# Side-chain substitutions in a minibinder against a sponge HIRAN domain

The target is a HIRAN domain-containing protein from Amphimedon queenslandica.

Target sequence: TIAELHQKKMDCCIRGFHVYQDIWNPVIGEQLSCVREPRNVVDKYAVAIVKSDGTVVGHLPKKISMAMSLFILRGGQITCIVTGKRRYSSDLIQGGLEIPCELSLKSKEKTELTKLLNRLTYLLLKIIACMCTKVL

Starting binder sequence: MKSYEELAKEIMREAKKTLKEKPTEKAIDAFFRLWLMSPLYFAKKVYEEAKKTGKSYEEVMDKYGFTELLKEKGKRLFLKLIEMVKKQQ

Modelled complex:
């Protein structure tokens, strides 16, 4: 049979909208692509979110960016769909703007999708382990 | 008198307890929702969806995995956050 794409969906946000708000008016349901920025001097694991014409309109959160960049590098595909109106980021003191979205994580190789999901789970376990070891 | 931020922190502490106990995939997904988007964002989303659909807050929370992620105390805290969101409407 035909090799099937393996897929996982994930709620997320598009970071950095305050930088791009003059050139992008997001529409709920708009589909965007995620592309690696290996030449980004600030973060070689940055993952840009781009329109069909290649215009950058934001980035994936830094918390998950390395895992997602490596997934793409190994042949994975990440698209996102805008799911909500702009909001202030809970992570920024001065209230940077972000756009809610849903990521679609796809691969022809189930093992690559499993590796991504395991890496994301590892990030959570590391956070949890840190909290446990700091309790006296 | 608790602020949104204080309540959100308490909700995340309760969620972490579940992850220590060999969580289901649904609970892990729910934790990512809260971790990446915040408890406040999802309290607003649950409130709006329940209002639109006529479903209870718990039914909508279950769709997002929050009933699996949050045990009794965590669920009470999340419902309290929803009520605070409702009062801001």
């Amino acid at each position: 049979t035909i090799a099937e794409l393996h897929q996982k969906k994930m709620d997320c946000c598009i970071r950095g909208f305050h930088v791009y708000q003059d050139i992008w008016n997001p529409v709920i349901g708009e589909q965007l692509s995620c592309v690696r920025e290996p030449r980004n001097v600030v973060d070689k694991y940055a993952v840009a979110i781009v329109k069909s014409d290649g215009t950058v309109v934001g980035h994936l959160p830094k918390k998950i960016s390395m895992a997602m960049s490596l997934f793409i590098l190994r042949g994975g595909q990440i698209t996102c769909i805008v799911t909500g109106k702009r909001r202030y980021s809970s992570d920024l003191i001065q209230g940077g703007l972000e756009i809610p979205c849903e990521l679609s994580l796809k691969s022809k190789e189930k093992t690559e999708l499993t590796k991504l999901l395991n890496r994301l789970t590892y990030l959570l376990l590391k956070i949890i382990a840190c909290m446990c070891t700091k309790v006296l | 008198m608790k602020s949104y931020e204080e309540l959100a922190k308490e909700i995340m502490r309760e969620a972490k307890k579940t992850l220590k106990e060999k969580p289901t995939e649904k609970a892990i997904d729910a934790f990512f929702r809260l971790w990446l988007m915040s408890p406040l964002y999802f309290a607003k989303k649950v409130y709006e969806e329940a209002k639109k659909t006529g479903k209870s807050y718990e039914e909508v929370m279950d769709k997002y995995g929050f009933t699996e992620l949050l045990k009794e105390k965590g669920k009470r805290l999340f419902l309290k956050l929803i009520e605070m969101v409702k009062k801001q409407q």

None of these binders has been made or tested, so every structure and outcome is a prediction.

1. What does Tyr41→Val do to the starting design, our first incumbent? In the binder's third helix, Tyr41 rests against the target's Arg87 and Pro100. The substitution is predicted to destabilize the complex. The variant has no reliable binding mode, so its contacts cannot be read, but valine is probably too short to cover the proline and the arginine's long side chain.

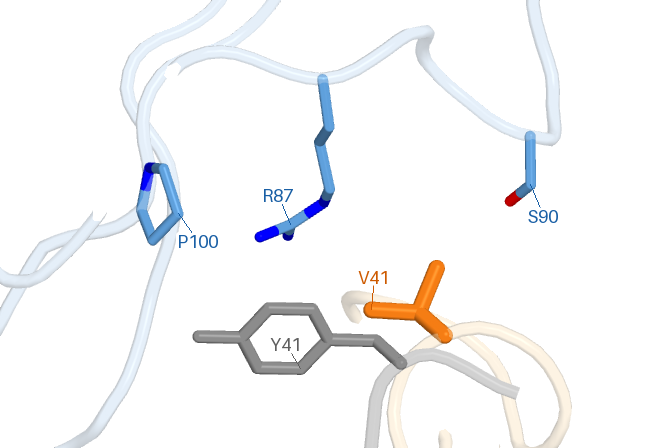
Tyr41→Val near the target's Arg87, Ser90 and Pro100, with the old side chain gray, the new one orange and target residues blue. Each close-up shows one of several predicted models, with close polar atoms joined by dashes; a bond that most other predictions lack is treated as absent in the text.

2. How does Tyr41→Thr fare? The ring lying against target Arg87 and Pro100 now gives way to a small side chain with a hydroxyl. The calculation disfavors it, again without settling on a placement. With valine and threonine both falling short, tyrosine's reach and flat surface seem to be what this site uses.

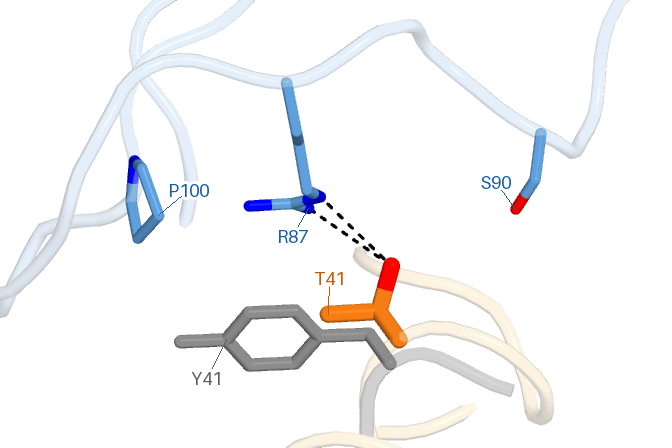
Tyr41→Thr beside the target's Arg87, Ser90 and Pro100.

3. What about Leu19→Gln, in the first helix? The binder's leucine touches target Ile128. This change is predicted to be damaging, and the variant's position on the target becomes uncertain. A polar amide is likely a poor partner for isoleucine, which offers no side-chain hydrogen bonds to replace those with water.

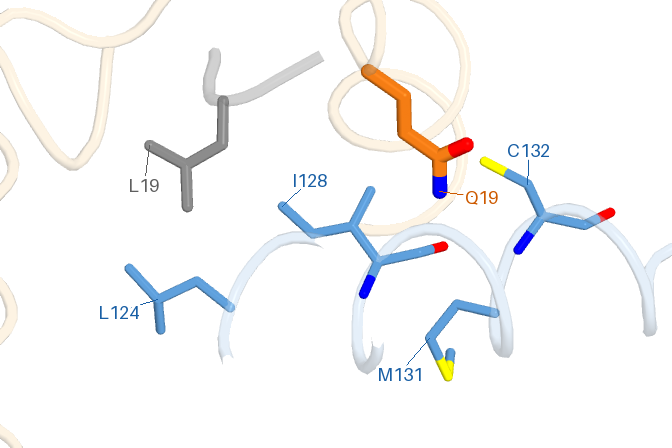
Leu19→Gln, overlaid on the earlier design's pose, with target Leu124, Ile128, Met131 and Cys132.

4. How does the same helix respond to Lys16→Met? The binder's lysine lies along target Ile128 and Met131. Methionine is predicted to stabilize the complex, and this variant becomes the incumbent. Met16 meets the same residues, so the gain plausibly comes from keeping a long, flexible chain while removing a charge from a hydrophobic patch.

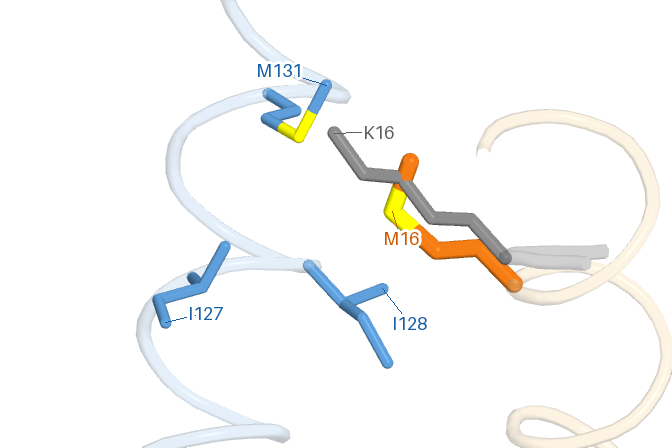
Lys16→Met with the target's Ile127, Ile128 and Met131.

5. What follows from Met37→Arg, in the second helix? Binder Met37 nestles among target Cys12, Cys13 and Pro100 and makes a backbone hydrogen bond to Arg87. The calculation strongly disfavors the substitution and finds no convincing arrangement of the chains. Arginine would presumably push a bulky positive group into a largely nonpolar site, close to the target's own arginine.

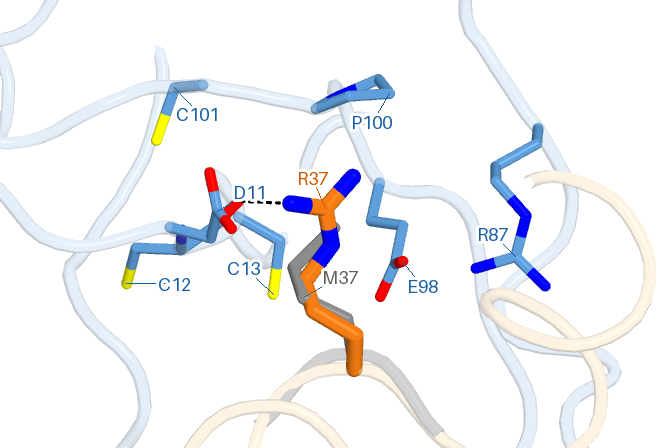
Met37→Arg among target Asp11, Cys12, Cys13, Arg87, Glu98, Pro100 and Cys101.

6. What is the effect of Asp29→Phe? This second-helix aspartate forms a salt bridge with target Lys8. The swap is predicted to be tolerated, with no clear gain, and the incumbent stays. Phe29 leans on Lys8 and Leu120, while binder Glu25, Ile28 and Phe32 pick up target Leu117, Thr121 and Ile64, respectively. The added packing may roughly repay the lost salt bridge.

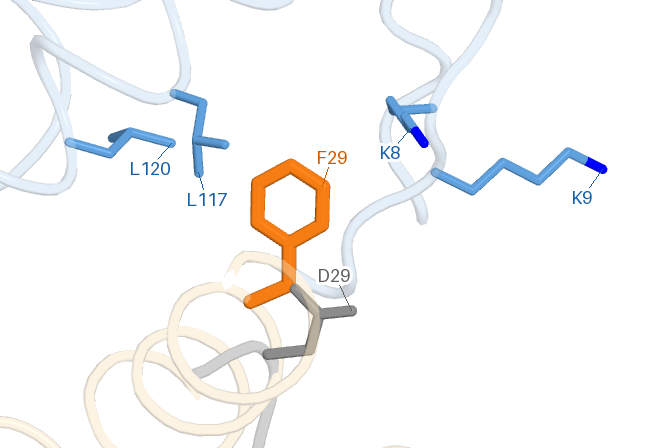
Asp29→Phe near the target's Lys8, Lys9, Leu117 and Leu120.

7. Where does Phe42→Ile lead? The binder's third helix sets this ring against target Asp11. Isoleucine is predicted to be damaging, and no dependable pose emerges. Although it is also hydrophobic, its shorter, branched shape may not reach the surface that the ring covers.

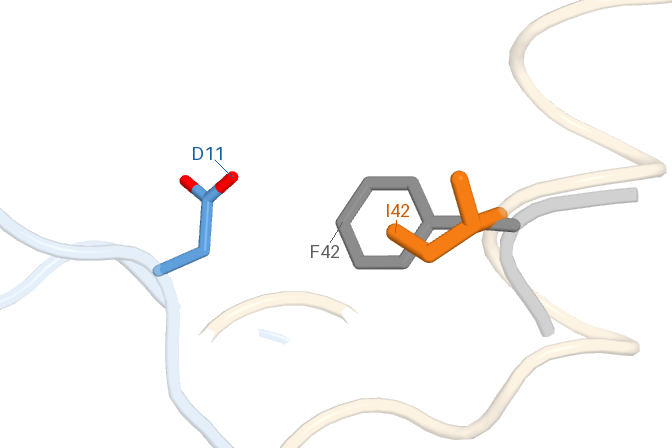
Phe42→Ile next to the target's Asp11.

8. What happens when Ala27→Met and Asp29→Phe come together? In the second helix, binder Ala27 has no consistent target partner, while Asp29 pairs with target Lys8. The combination is predicted to stabilize the complex greatly, and both substitutions enter the new incumbent. Phe29 now meets target Met10, binder Glu25 gains packing with Lys8 and Leu117, and binder Ile28 also reaches Leu117. Met27 makes no lasting contact with the target. Since Phe29 alone was neutral, the methionine seems to matter, perhaps by adjusting how the helix sits. It was never tried alone, so the benefit may require both.

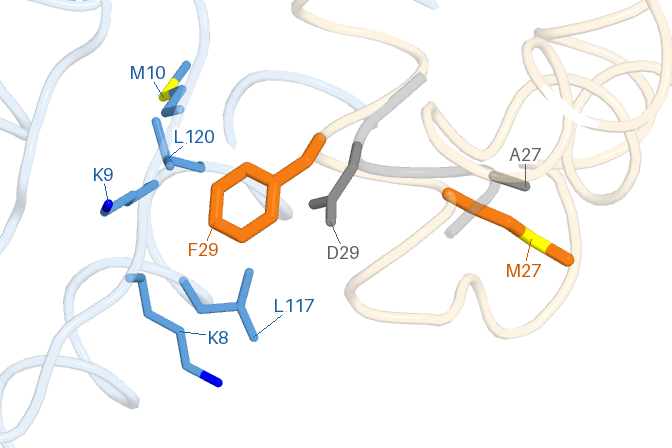
Ala27→Met and Asp29→Phe with target Lys8, Lys9, Met10, Leu117 and Leu120.

9. What does Phe32→Val do in the middle of that helix? The binder's ring is surrounded by target Met10, Ile64, Leu120, Leu123 and Leu124. The variant is disfavored by the calculation. Val32 retains only Met10 and Leu124, although binder Trp35 gains a contact with Leu124. Valine probably leaves too much of this hydrophobic site unfilled.

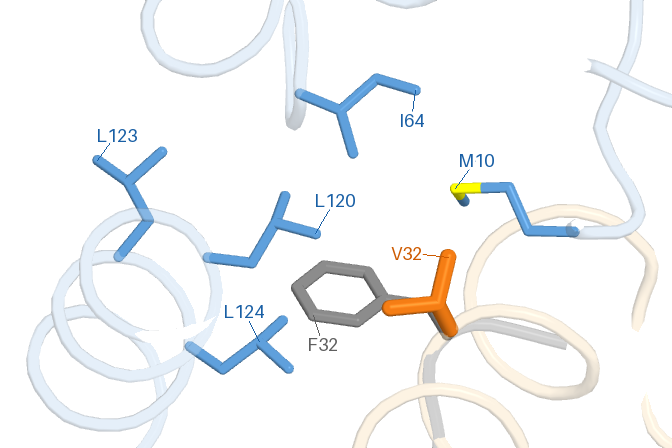
Phe32→Val amid the target's Met10, Ile64, Leu120, Leu123 and Leu124.

10. How does the charge reversal Glu25→Arg play out? Early in the second helix, the binder's glutamate touches target Leu117 and Lys8, forming a salt bridge with the lysine. The reversal is predicted to be severely damaging. Arg25 keeps Leu117 and hydrogen-bonds to target Asn118, but leaves Lys8. Elsewhere, binder Met16 and Lys20 lose target Ile128, Met16 finds Leu136, and binder Ile28 loses Leu117. Turning attraction to Lys8 into repulsion likely unsettles the wider interface.

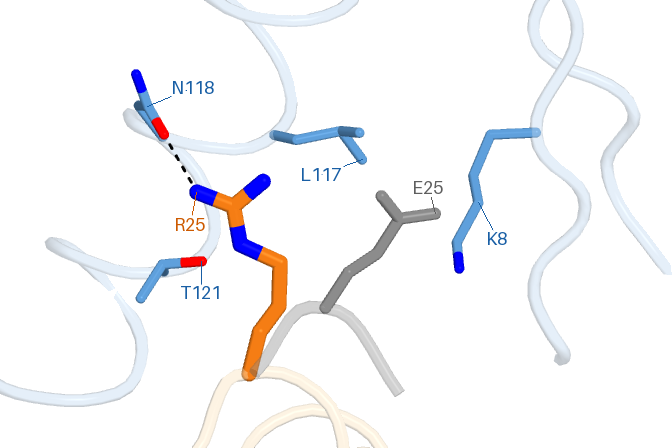
Glu25→Arg with target Lys8, Leu117, Asn118 and Thr121.

11. And what of Phe42→Val? In the incumbent, this binder ring still rests on target Asp11. Valine is predicted to destabilize the complex sharply. It holds no persistent contact with the target, which fits the isoleucine result: short, branched side chains appear unable to bridge this gap.

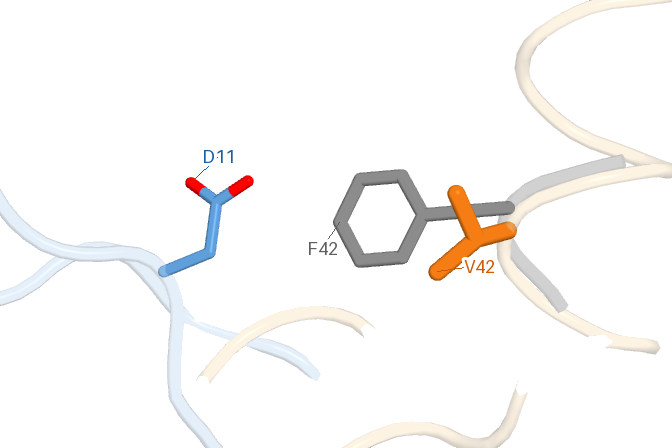
Phe42→Val beside the target's Asp11.

12. What comes of exchanging aromatics with Trp35→Tyr? The binder's second-helix tryptophan contacts target Lys63 and Ile127. Tyrosine is predicted to be advantageous and is carried forward in a new incumbent. Tyr35 keeps Ile127 but not Lys63; binder Phe32 now reaches Ile127 too, and binder Lys20 lets go of Ile128. The smaller ring may let its neighbor settle closer, though the contacts alone do not clearly explain the gain.

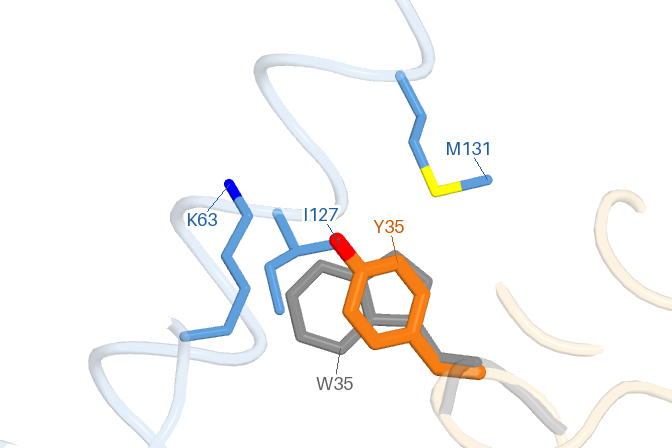
Trp35→Tyr near target Lys63, Ile127 and Met131.

13. How does Arg33→Lys compare? This second-helix arginine lies against target Asp11 and forms a salt bridge with it. The calculation disfavors lysine. Both the contact and the salt bridge survive, while binder Phe32 loses target Ile127 and binder Lys20 regains Ile128. Charge alone is apparently not enough: arginine's flat guanidinium group can engage both carboxylate oxygens and may hold the helix more precisely.

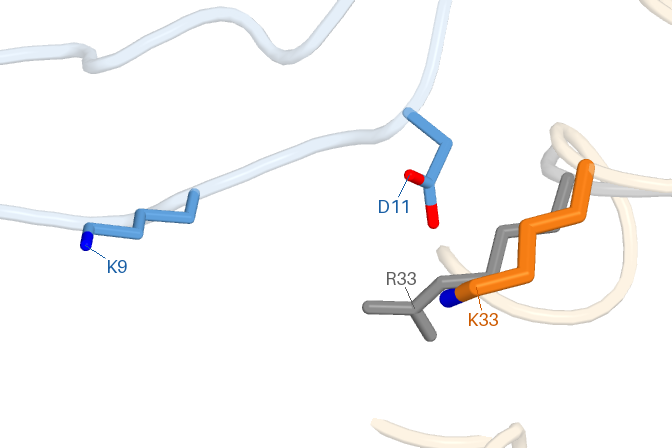
Arg33→Lys with the target's Lys9 and Asp11.

14. What does the isomer swap Ile28→Leu bring? The binder's isoleucine, in the second helix, touches target Leu124. The change is predicted to be neutral and is not kept. Leu28 extends to Leu117 and Leu120 as well, but binder Met37 loses its packing against target Arg87. A gain at one end of the helix may be offset at the other.

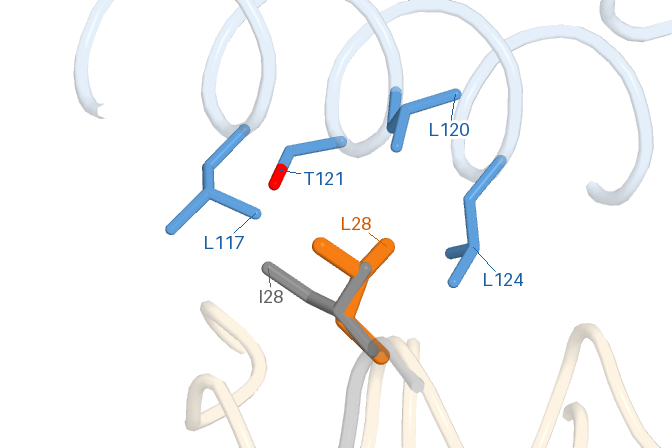
Ile28→Leu among target Leu117, Leu120, Thr121 and Leu124.

15. What happens with Leu36→Asp? Late in the second helix, the binder's leucine sits against target Pro61 and Ile64. Aspartate is predicted to be highly damaging. The binder shifts, and Asp36 forms a salt bridge to target Lys63 and a backbone hydrogen bond to Arg87. Binder Met16, Leu19 and Glu25 lose their packing with Ile128, Leu124 and Lys8, respectively, despite new contacts with target Cys132 and Thr121. The polar bonds probably cannot repay the loss of a hydrophobic anchor.

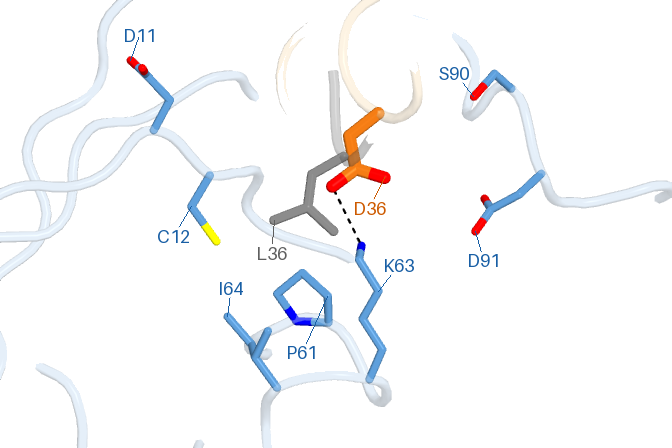
Leu36→Asp with target Asp11, Cys12, Pro61, Lys63, Ile64, Ser90 and Asp91.

16. What is the result of Tyr4→Lys? This tyrosine, near the start of the binder's first helix, has no regular contact with the target. Lysine is predicted to be tolerated, leaving the incumbent in place. It also stays clear of the target, which likely explains the indifference.

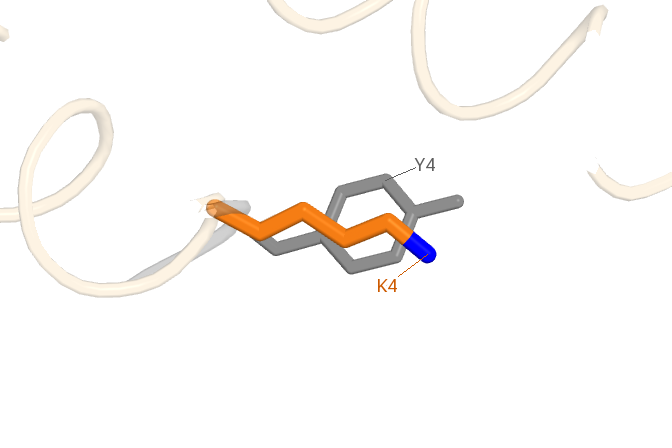
Tyr4→Lys, with no target residue near enough to draw.

17. How do Glu21→Lys and Ile28→Leu behave as a pair? Binder Glu21 sits in a loop without a stable target partner, and Ile28 touches target Leu124. The calculation sees little difference, so neither is adopted. Lys21 stays unengaged and Leu28 again spans Leu117, Leu120 and Leu124, while binder Phe32 and Met37 lose packing with Ile127 and Arg87, respectively. The outcome resembles that of Leu28 alone, suggesting that the loop charge adds little.

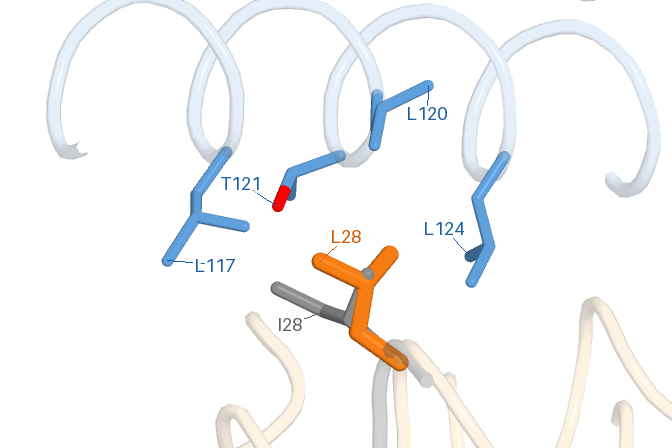
Ile28→Leu from the paired variant, with target Leu117, Leu120, Thr121 and Leu124.

18. What does Phe32→Leu do? The binder's ring now contacts target Met10, Ile64, Leu120, Leu123, Leu124 and Ile127. Leucine is predicted to be tolerated but does not displace the incumbent. It keeps just Met10 and Leu124; binder Phe31 and Met37 lose packing with Ile127 and Arg87, and binder Lys20 recovers Ile128. Valine kept the same partners and fared worse, so contacts do not explain the difference. Leucine's greater bulk and better fit to a helix may help, although valine was tried in an earlier incumbent.

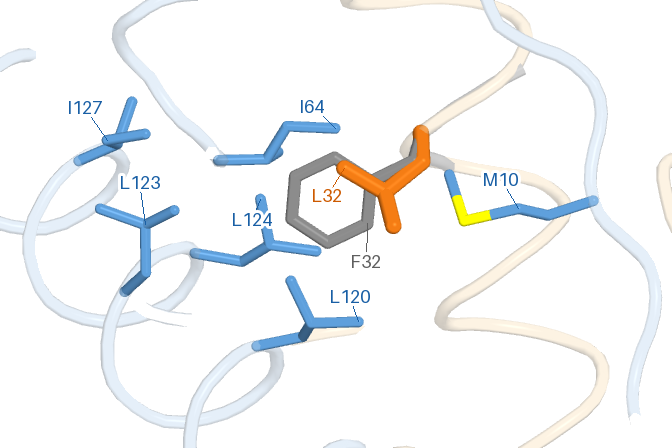
Phe32→Leu amid target Met10, Ile64, Leu120, Leu123, Leu124 and Ile127.

The best design overall is variant 12, which carries Lys16→Met, Ala27→Met, Asp29→Phe and Trp35→Tyr. The calculation favors it far above the starting design and models its interface with confidence.

Final binder sequence: MKSYEELAKEIMREAMKTLKEKPTEKMIFAFFRLYLMSPLYFAKKVYEEAKKTGKSYEEVMDKYGFTELLKEKGKRLFLKLIEMVKKQQ

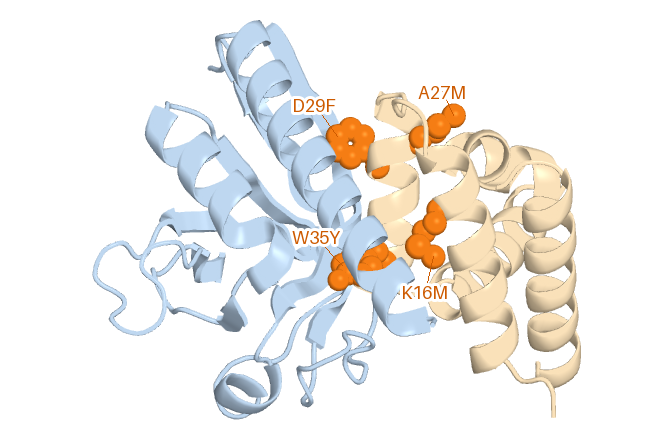
The final complex, with the target pale blue, the binder pale orange and the substituted side chains as orange spheres.

Against this target, the predictions favor nonpolar cover for the helix running from Leu117 to Met131. Binder Met16 and Leu19 serve around Ile128, with isoleucine or leucine at 28 and tyrosine in preference to tryptophan at 35. Position 32, between that helix and target Met10, accepts phenylalanine or leucine. Phe29 is favored together with Met27, which lies outside the interface.

Further along the binder, the calculation prefers hydrophobic Leu36 against target Pro61 and Ile64, Met37 beside Cys12, Cys13 and Pro100, and the rings of Tyr41 at Arg87 and Pro100 and Phe42 at Asp11. It also favors keeping the salt bridges from binder Glu25 to target Lys8 and from binder Arg33 to target Asp11, where lysine is a poorer substitute.

The predictions argue against short, branched side chains at binder positions 32, 41 and 42, a polar amide at 19, a charge at 36 or 37, and a positive charge at 25. Extra contacts or a new salt bridge do not in themselves improve predicted binding, particularly when packing elsewhere is lost.